Researcher: The target is a DUF4248 domain-containing protein from Prevotella, possibly just one domain of it: MNDFEIRSYTKKDLALRYFPSATPHTAVNRLMSWICRCQPLTAALAKQGYRKTSKWFSAREVRLIVEYLGGP

The starting binder is a nanobody: EVQLVESGGGLVQAGGSLRLSCAASGFTFSNYAMYWYRQAPGKQRVVVASISSFGVTNYSNSVKGRFTISRDNAKNTVYLQMNSLKPEDTAVYYCARYTIAGGELYGHWGQGTQVTVSS

Folding the sequences together gives this model.
Amino acid sequence: MNDFEIRSYTKKDLALRYFPSATPHTAVNRLMSWICRCQPLTAALAKQGYRKTSKWFSAREVRLIVEYLGGP
Amino acid sequence: EVQLVESGGGLVQAGGSLRLSCAASGFTFSNYAMYWYRQAPGKQRVVVASISSFGVTNYSNSVKGRFTISRDNAKNTVYLQMNSLKPEDTAVYYCARYTIAGGELYGHWGQGTQVTVSS
Repeated sequence: MNDFEIRSYTKKDLALRYFPSATPHTAVNRLMSWICRCQPLTAALAKQGYRKTSKWFSAREVRLIVEYLGGP
Repeated sequence: EVQLVESGGGLVQAGGSLRLSCAASGFTFSNYAMYWYRQAPGKQRVVVASISSFGVTNYSNSVKGRFTISRDNAKNTVYLQMNSLKPEDTAVYYCARYTIAGGELYGHWGQGTQVTVSS
């Protein structure tokens, strides 16, 4: 059952939705690796003002991530 | 099953225009960003443009100002309007979407449509 909600998430929380069997550190690294390798997504996030140093994604950034990579 | 079918390619002279279409089926189109890629002879496939379901667009530097990506969610179709075409734009053009499956990024794209720009 897919009940994923588009809203803000910490990077850790979103990453664990994508990789629930991984440790939080591994999950975050993997998600960020997928984002960085997807140049169209990286560019779209930058246009929304995303910063790599943030600990969280806004709802709009989450929407971009799930549209470009697919939902968890 | 996910299907993406590109059309609208052909032979066009430099400075001309073409409009590519990509018909999508087998998934909820409005939940996905859509991409156009191209592959020139002897080169790697590269992204040309992308569009989110709510209108965020991005373009490679080589096509900015000349190409426009758009979509019609009611028709499950993504478009690429190509203006001011150059011989360097000659390539097979693919539309695509992505998902994560089994912990890996997995892309779906069609068979492509050939665009040939003569000088």

How does it sit?

Modeller: All structures and binding effects here are computed, not measured. Numbering runs sequentially along each chain, without an antibody scheme.

The binder's Ala33, Tyr35 and Ser50 gather around target Tyr68, while Ala33 and Ser53 hydrogen-bond to target Glu67. In CDR2, Phe54 lies against target Arg60, Arg63 and Leu64. In CDR3, Ile100 and Leu105 cover target Trp34 and Leu69.

Researcher: Does the mutation Y98N hurt or help binding?

Modeller: It is predicted to hurt. Binder Tyr98, in CDR3, only grazes target Tyr68, Leu69 and Gly70. Its ring may support the loop in a way that small, polar asparagine cannot, but the variant has no reliable pose to check.

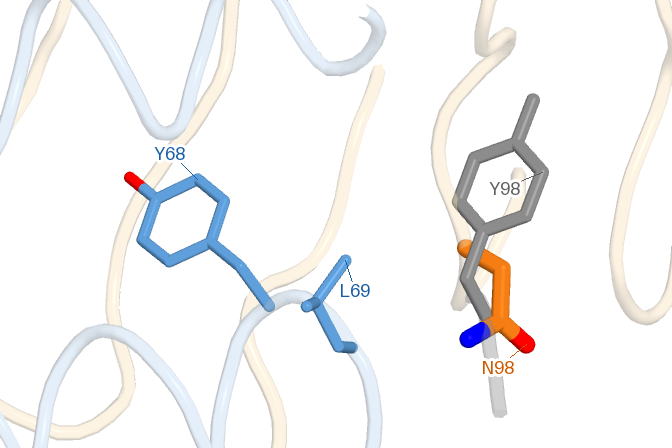
Y98N on the earlier pose near target Tyr68 and Leu69, with the old side chain gray, the new one orange and target residues blue. Throughout, dashed lines are the polar contacts of just the one model drawn; only those that persist from model to model count as bonds in the text.

Researcher: Would T99N raise or lower binding relative to the running best?

Modeller: Lower it, the prediction says. Binder Thr99 lightly touches target Leu69 and Gly70, and the variant cannot be placed with confidence. Both side chains are polar, so asparagine's longer reach may be the difficulty.

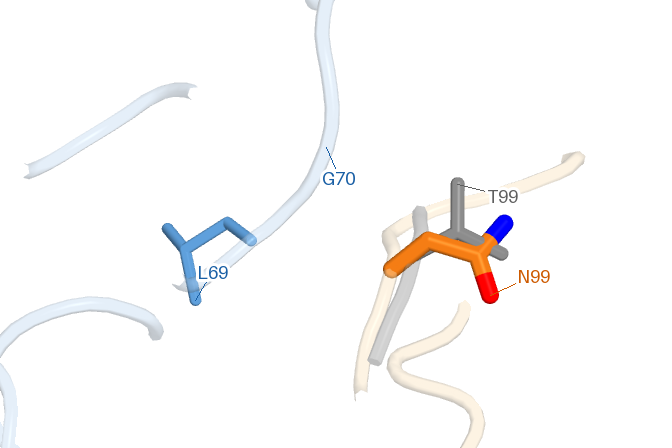
T99N beside target Leu69 and Gly70.

Researcher: Does Y35L+S50Y+F54G+T99Q leave binding better or worse?

Modeller: Worse, as modelled, with no dependable pose. The binder loses the Tyr35 hydroxyl that bonds to target Tyr68's backbone, and the Phe54 ring that covers target Leu64 and two arginines. Its positions 50 and 99 also grow. Any of these could contribute.

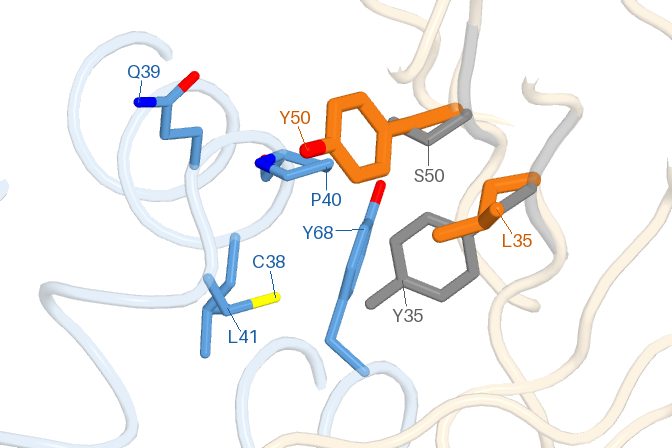
S50Y and Y35L on the earlier pose, near target Cys38, Pro40 and Tyr68.

Researcher: Is I51Y beneficial, detrimental or neutral?

Modeller: Detrimental, by prediction. Binder Ile51, in CDR2, hardly reaches target Tyr68, and the variant's placement is uncertain, so contacts explain little. This position usually faces into a nanobody's core, where tyrosine could disturb the loop's support.

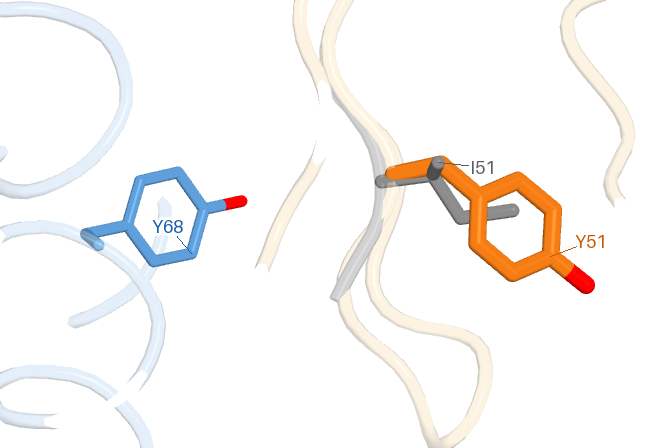
I51Y near target Tyr68.

Researcher: True or false: V56A would outperform the running best.

Modeller: False, it is expected to underperform. Binder Val56 rests on target Ala44. No trustworthy pose emerges for the variant, but trimming two methyl groups plausibly costs that small hydrophobic contact.

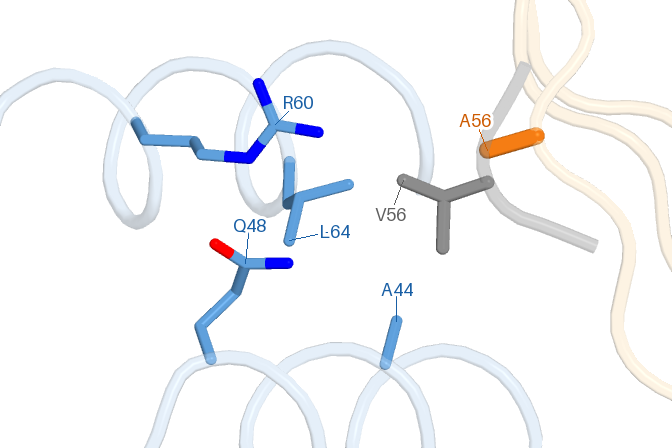
V56A near target Ala44, Gln48, Arg60 and Leu64.

Researcher: Does Y35I+S50W+N58Y+E104I hurt or help?

Modeller: It hurts predicted binding. Beforehand, binder Tyr35 and Ser50 hydrogen-bond to target Tyr68, Asn58 bonds to target Lys47, and Glu104 leans on target Trp34. The new contacts are unresolved. Tryptophan at 50 might crowd the interface, but this step cannot separate the mutations.

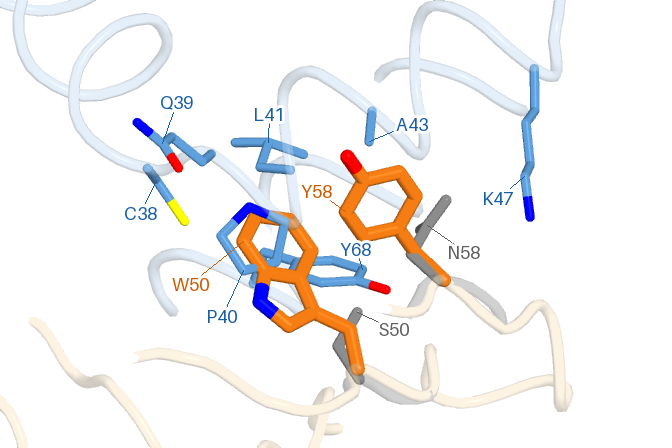
N58Y and S50W on the earlier pose, near target Pro40, Lys47 and Tyr68.

Researcher: Would A33V raise or lower binding?

Modeller: Most likely lower it, by the prediction. Binder Ala33, in CDR1, fits against target Glu67 and Tyr68 and makes a backbone hydrogen bond with that glutamate. Branched valine may prevent so close an approach in this orientation, though the variant's own pose is unclear.

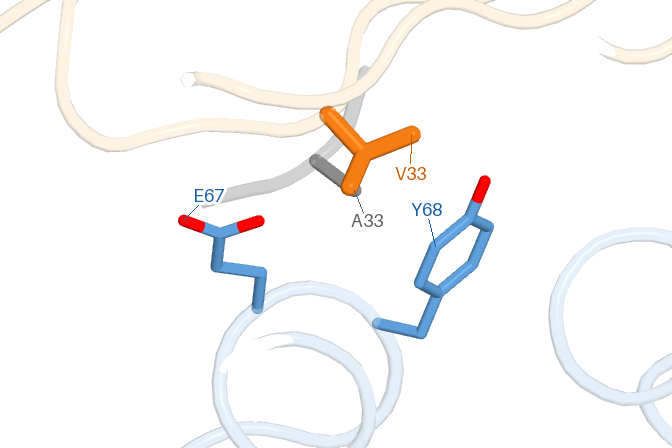
A33V beside target Glu67 and Tyr68.

Researcher: Is binding better or worse with S50G?

Modeller: Worse, as computed. Binder Ser50 touches and hydrogen-bonds to target Tyr68. Glycine removes the side chain and loosens the backbone, and without a reliable pose either could be the cause.

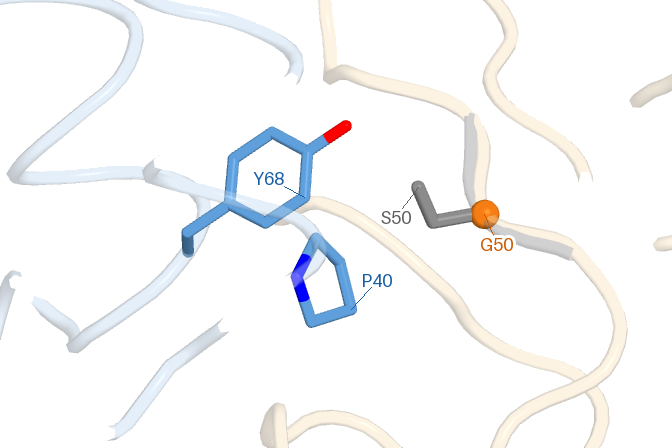
S50G on the earlier pose, near target Pro40 and Tyr68.

Researcher: Which label fits N31S+S52D+E104S+L105G: beneficial, detrimental or neutral?

Modeller: Detrimental, in the prediction, with no settled placement. Binder Asn31 and Ser52 both skim target Glu67, so aspartate at 52 could bring like charges together. Shortening binder Glu104 and Leu105 would also uncover target Trp34. Neither explanation is tested alone.

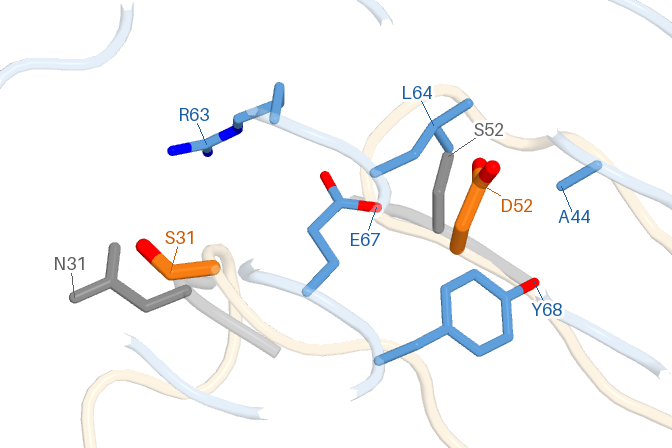
S52D and N31S near target Leu64, Glu67 and Tyr68.

Researcher: True or false: I51W would beat the running best.

Modeller: False, its predicted binding is weaker. Binder Ile51 has little contact with target Tyr68 to lose, and the new pose is uncertain. With tyrosine also unfavorable, I infer that large aromatics fit poorly within the binder here.

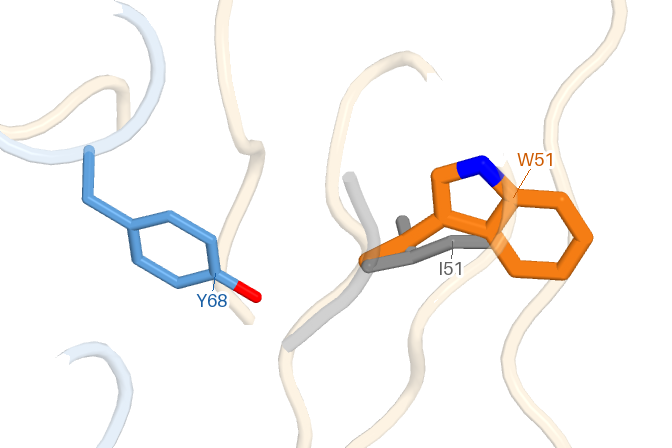
I51W on the earlier pose, near target Tyr68.

Researcher: Does I51W+V56W+N58I+T99Y hurt or help?

Modeller: It is predicted to hurt, so the starting design remains the running best. I51W is already unfavorable alone. Isoleucine at 58 cannot keep the side-chain hydrogen bond to target Lys47, and large rings replace compact residues beside target Ala44 and Leu69. No convincing pose shows which matters.

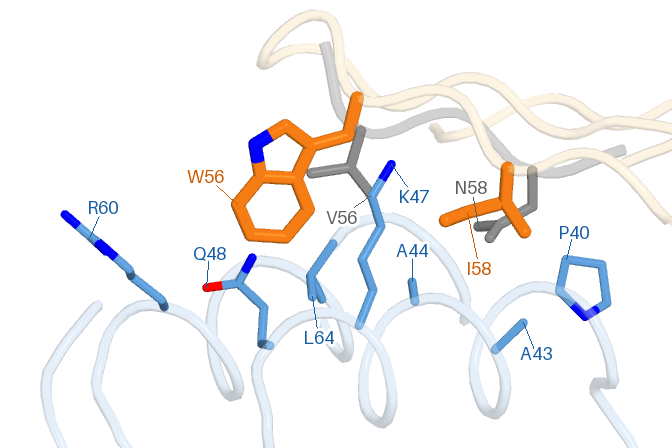
N58I and V56W near target Ala43, Ala44 and Lys47.

Researcher: Would Y35H+S52A+N58Y+I100V raise or lower binding?

Modeller: Raise it, the prediction says, and this becomes the running best. Binder Tyr58 trades asparagine's hydrogen bond to target Lys47 for one to Gln39, and lies along target Gln39, Pro40 and Ala43. Tyrosine suits such a patch, offering a ring for the nonpolar residues and a hydroxyl for bonding.

Binder His35 stays against target Pro40 and Tyr68, but loses the Cys38 contact and the bond to Tyr68's backbone. Binder Val100 keeps target Tyr18 and Trp34, and holds its backbone bond to Leu69 while losing the packing there. Binder Ala52 touches only lightly, as serine does, and Ser50 shifts from target Tyr68 to Pro40, giving up its hydrogen bond. The credit belongs to the whole set.

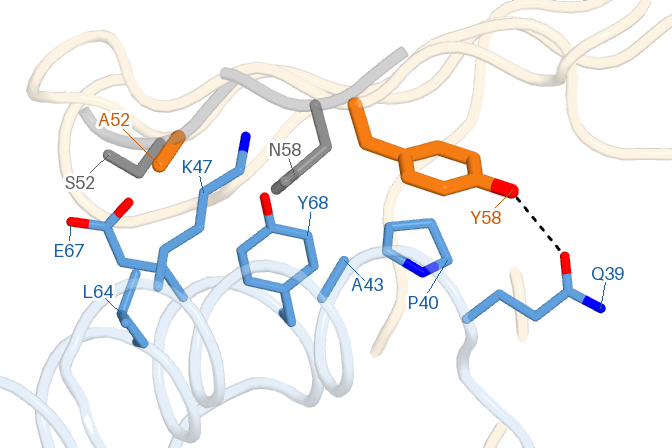
N58Y and S52A near target Gln39, Pro40, Lys47 and Tyr68.

Researcher: Does A33V+S53K+G103Y+L105W bind better or worse than that running best?

Modeller: Neither; predicted binding looks about equal, and the mutations are not kept. The pose changes, however. Binder Val33 moves from target Glu67 and Tyr68 to Tyr18 and Trp34, with a backbone bond to Gly71. Where binder Ser53 bonds to target Arg63 and Glu67, Lys53 bonds to the backbones of Glu67 and Leu69.

Binder Trp105 meets target Pro20 instead of Leu69, and Tyr103 finds no steady partner where glycine brushes target Phe19 and Trp34. A tie in another orientation does not show that Val33 fits the original one.

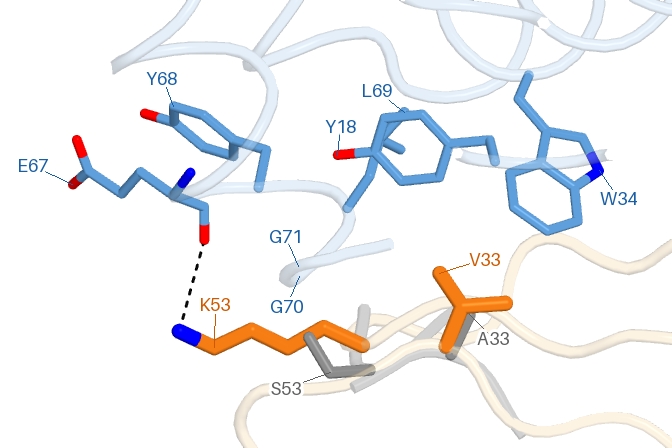
A33V and S53K with the old binder laid onto the new pose, near target Tyr18, Trp34, Glu67 and Leu69.

Researcher: Is T99S beneficial, detrimental or neutral?

Modeller: Beneficial, as modelled, and it joins the running best. Binder Thr99 only grazes target Leu69, whereas Ser99 takes over the backbone hydrogen bond to it from binder Val100. Binder Val47 also settles against target Pro40, and Ala52 against target Tyr68. Since the new bond joins backbones, losing threonine's methyl probably acts indirectly, by letting the loop seat differently.

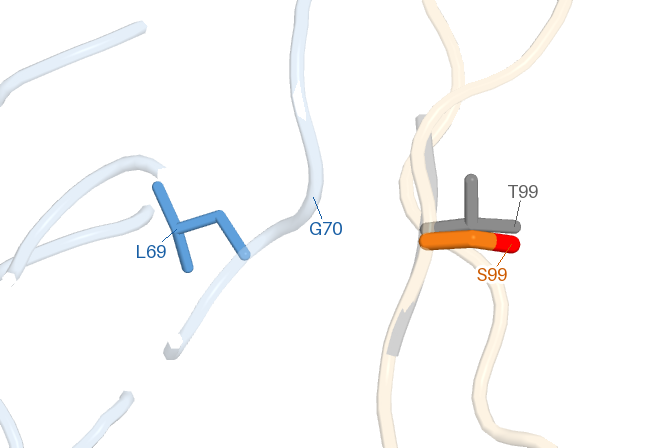
T99S beside target Leu69 and Gly70.

Researcher: True or false: H35R would outperform the running best.

Modeller: False, it is predicted to bind far worse. Binder His35 sits against the rings of target Pro40 and Tyr68. Long, charged arginine probably suits that largely nonpolar spot poorly, although the variant yields no credible pose.

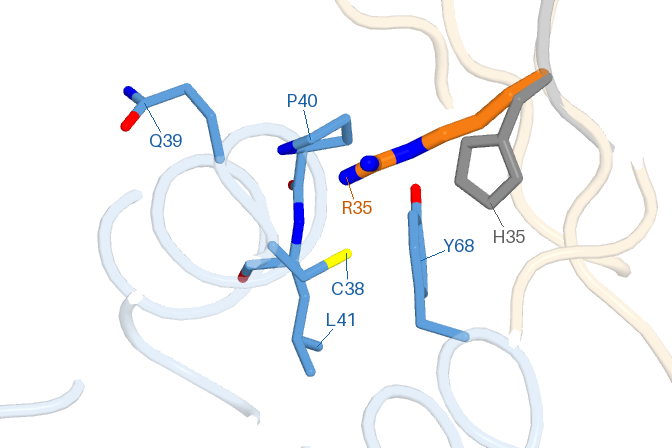
H35R on the earlier pose, near target Cys38, Pro40 and Tyr68.

Researcher: Does H35Y+A52N+F54L+V100F hurt or help?

Modeller: It hurts predicted binding greatly, and the binder sits differently. Its residues 35 and 52 leave target Tyr68 to bond with the backbones of Gly71 and Leu69, respectively. Binder Leu54 leaves the helix around target Arg63 for Trp34, Arg37, Cys38 and Leu69. Binder Phe100 exchanges target Tyr18 and Trp34 for Ile6 and Val66. Tyr35 fits the starting pose, so it seems unlikely to cause this shift alone.

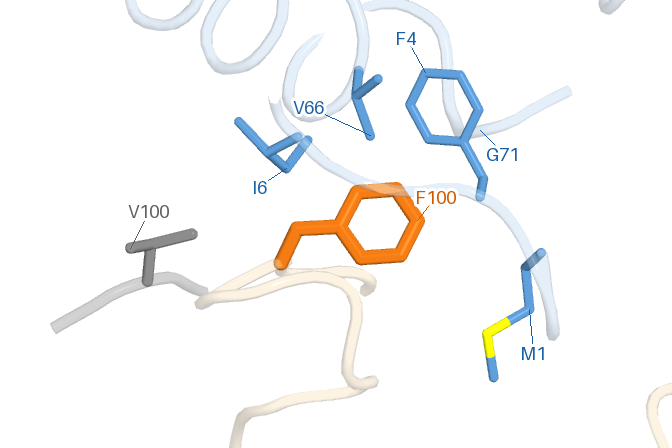
V100F with the old binder laid onto the new pose, near target Ile6 and Val66.

Researcher: Would E104Q raise or lower binding?

Modeller: Raise it, by the prediction, so it is kept. Binder residue 104 only brushes target Trp34 before and after, so the contacts do not explain the gain. Glutamine has a similar size without the negative charge, which may be easier to accommodate at this edge.

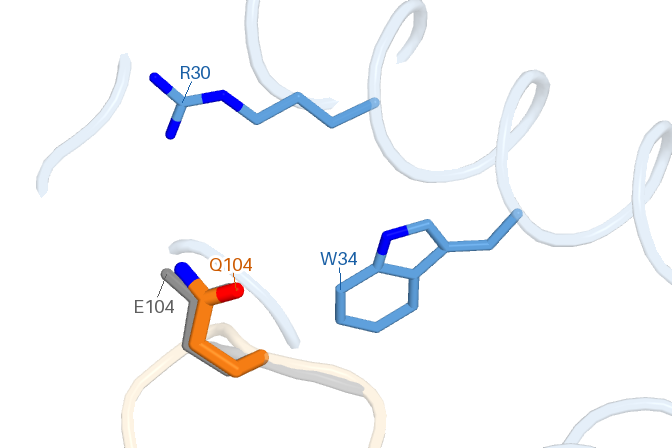
E104Q near target Arg30 and Trp34.

Researcher: Which design is best overall?

Modeller: The one carrying Y35H+S52A+N58Y+T99S+I100V+E104Q. Its predicted binding is far better than the start's, with moderate confidence in the interface. Its sequence is: EVQLVESGGGLVQAGGSLRLSCAASGFTFSNYAMHWYRQAPGKQRVVVASIASFGVTYYSNSVKGRFTISRDNAKNTVYLQMNSLKPEDTAVYYCARYSVAGGQLYGHWGQGTQVTVSS

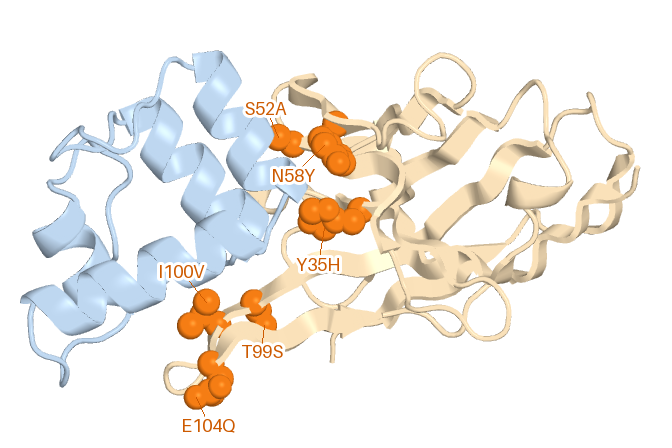
The final complex, with the target pale blue, the binder pale orange and side chains that differ from the start as orange spheres.

Researcher: What does this target want from a binder?

Modeller: The predictions favor a close fit around target Pro40 and Tyr68, with a compact ring at binder 35 and small side chains at 33, 50 and 52. In CDR2, they favor Ser53 bonding to target Arg63 and Glu67, Phe54 covering the adjacent helix surface, Val56 on target Ala44, and Tyr58 reaching target Gln39. Backbone bonds from binder 33, 57 and 99 hold target Glu67, Lys47 and Leu69, respectively.

In CDR3, they favor Tyr98, Val100 and Leu105 over the hydrophobic patch of target Tyr18, Trp34 and Leu69, with small serine at 99 and neutral glutamine at 104. Of the retained mutations, only T99S and E104Q show a predicted benefit individually.

They disfavor arginine at binder 35 strongly, and also large aromatics at 51, asparagine at 98 or 99, valine alone at 33, and trimming Ser50 or Val56. Bulky rings at 50 or 100 are suspect too, though that evidence comes only from combined mutations.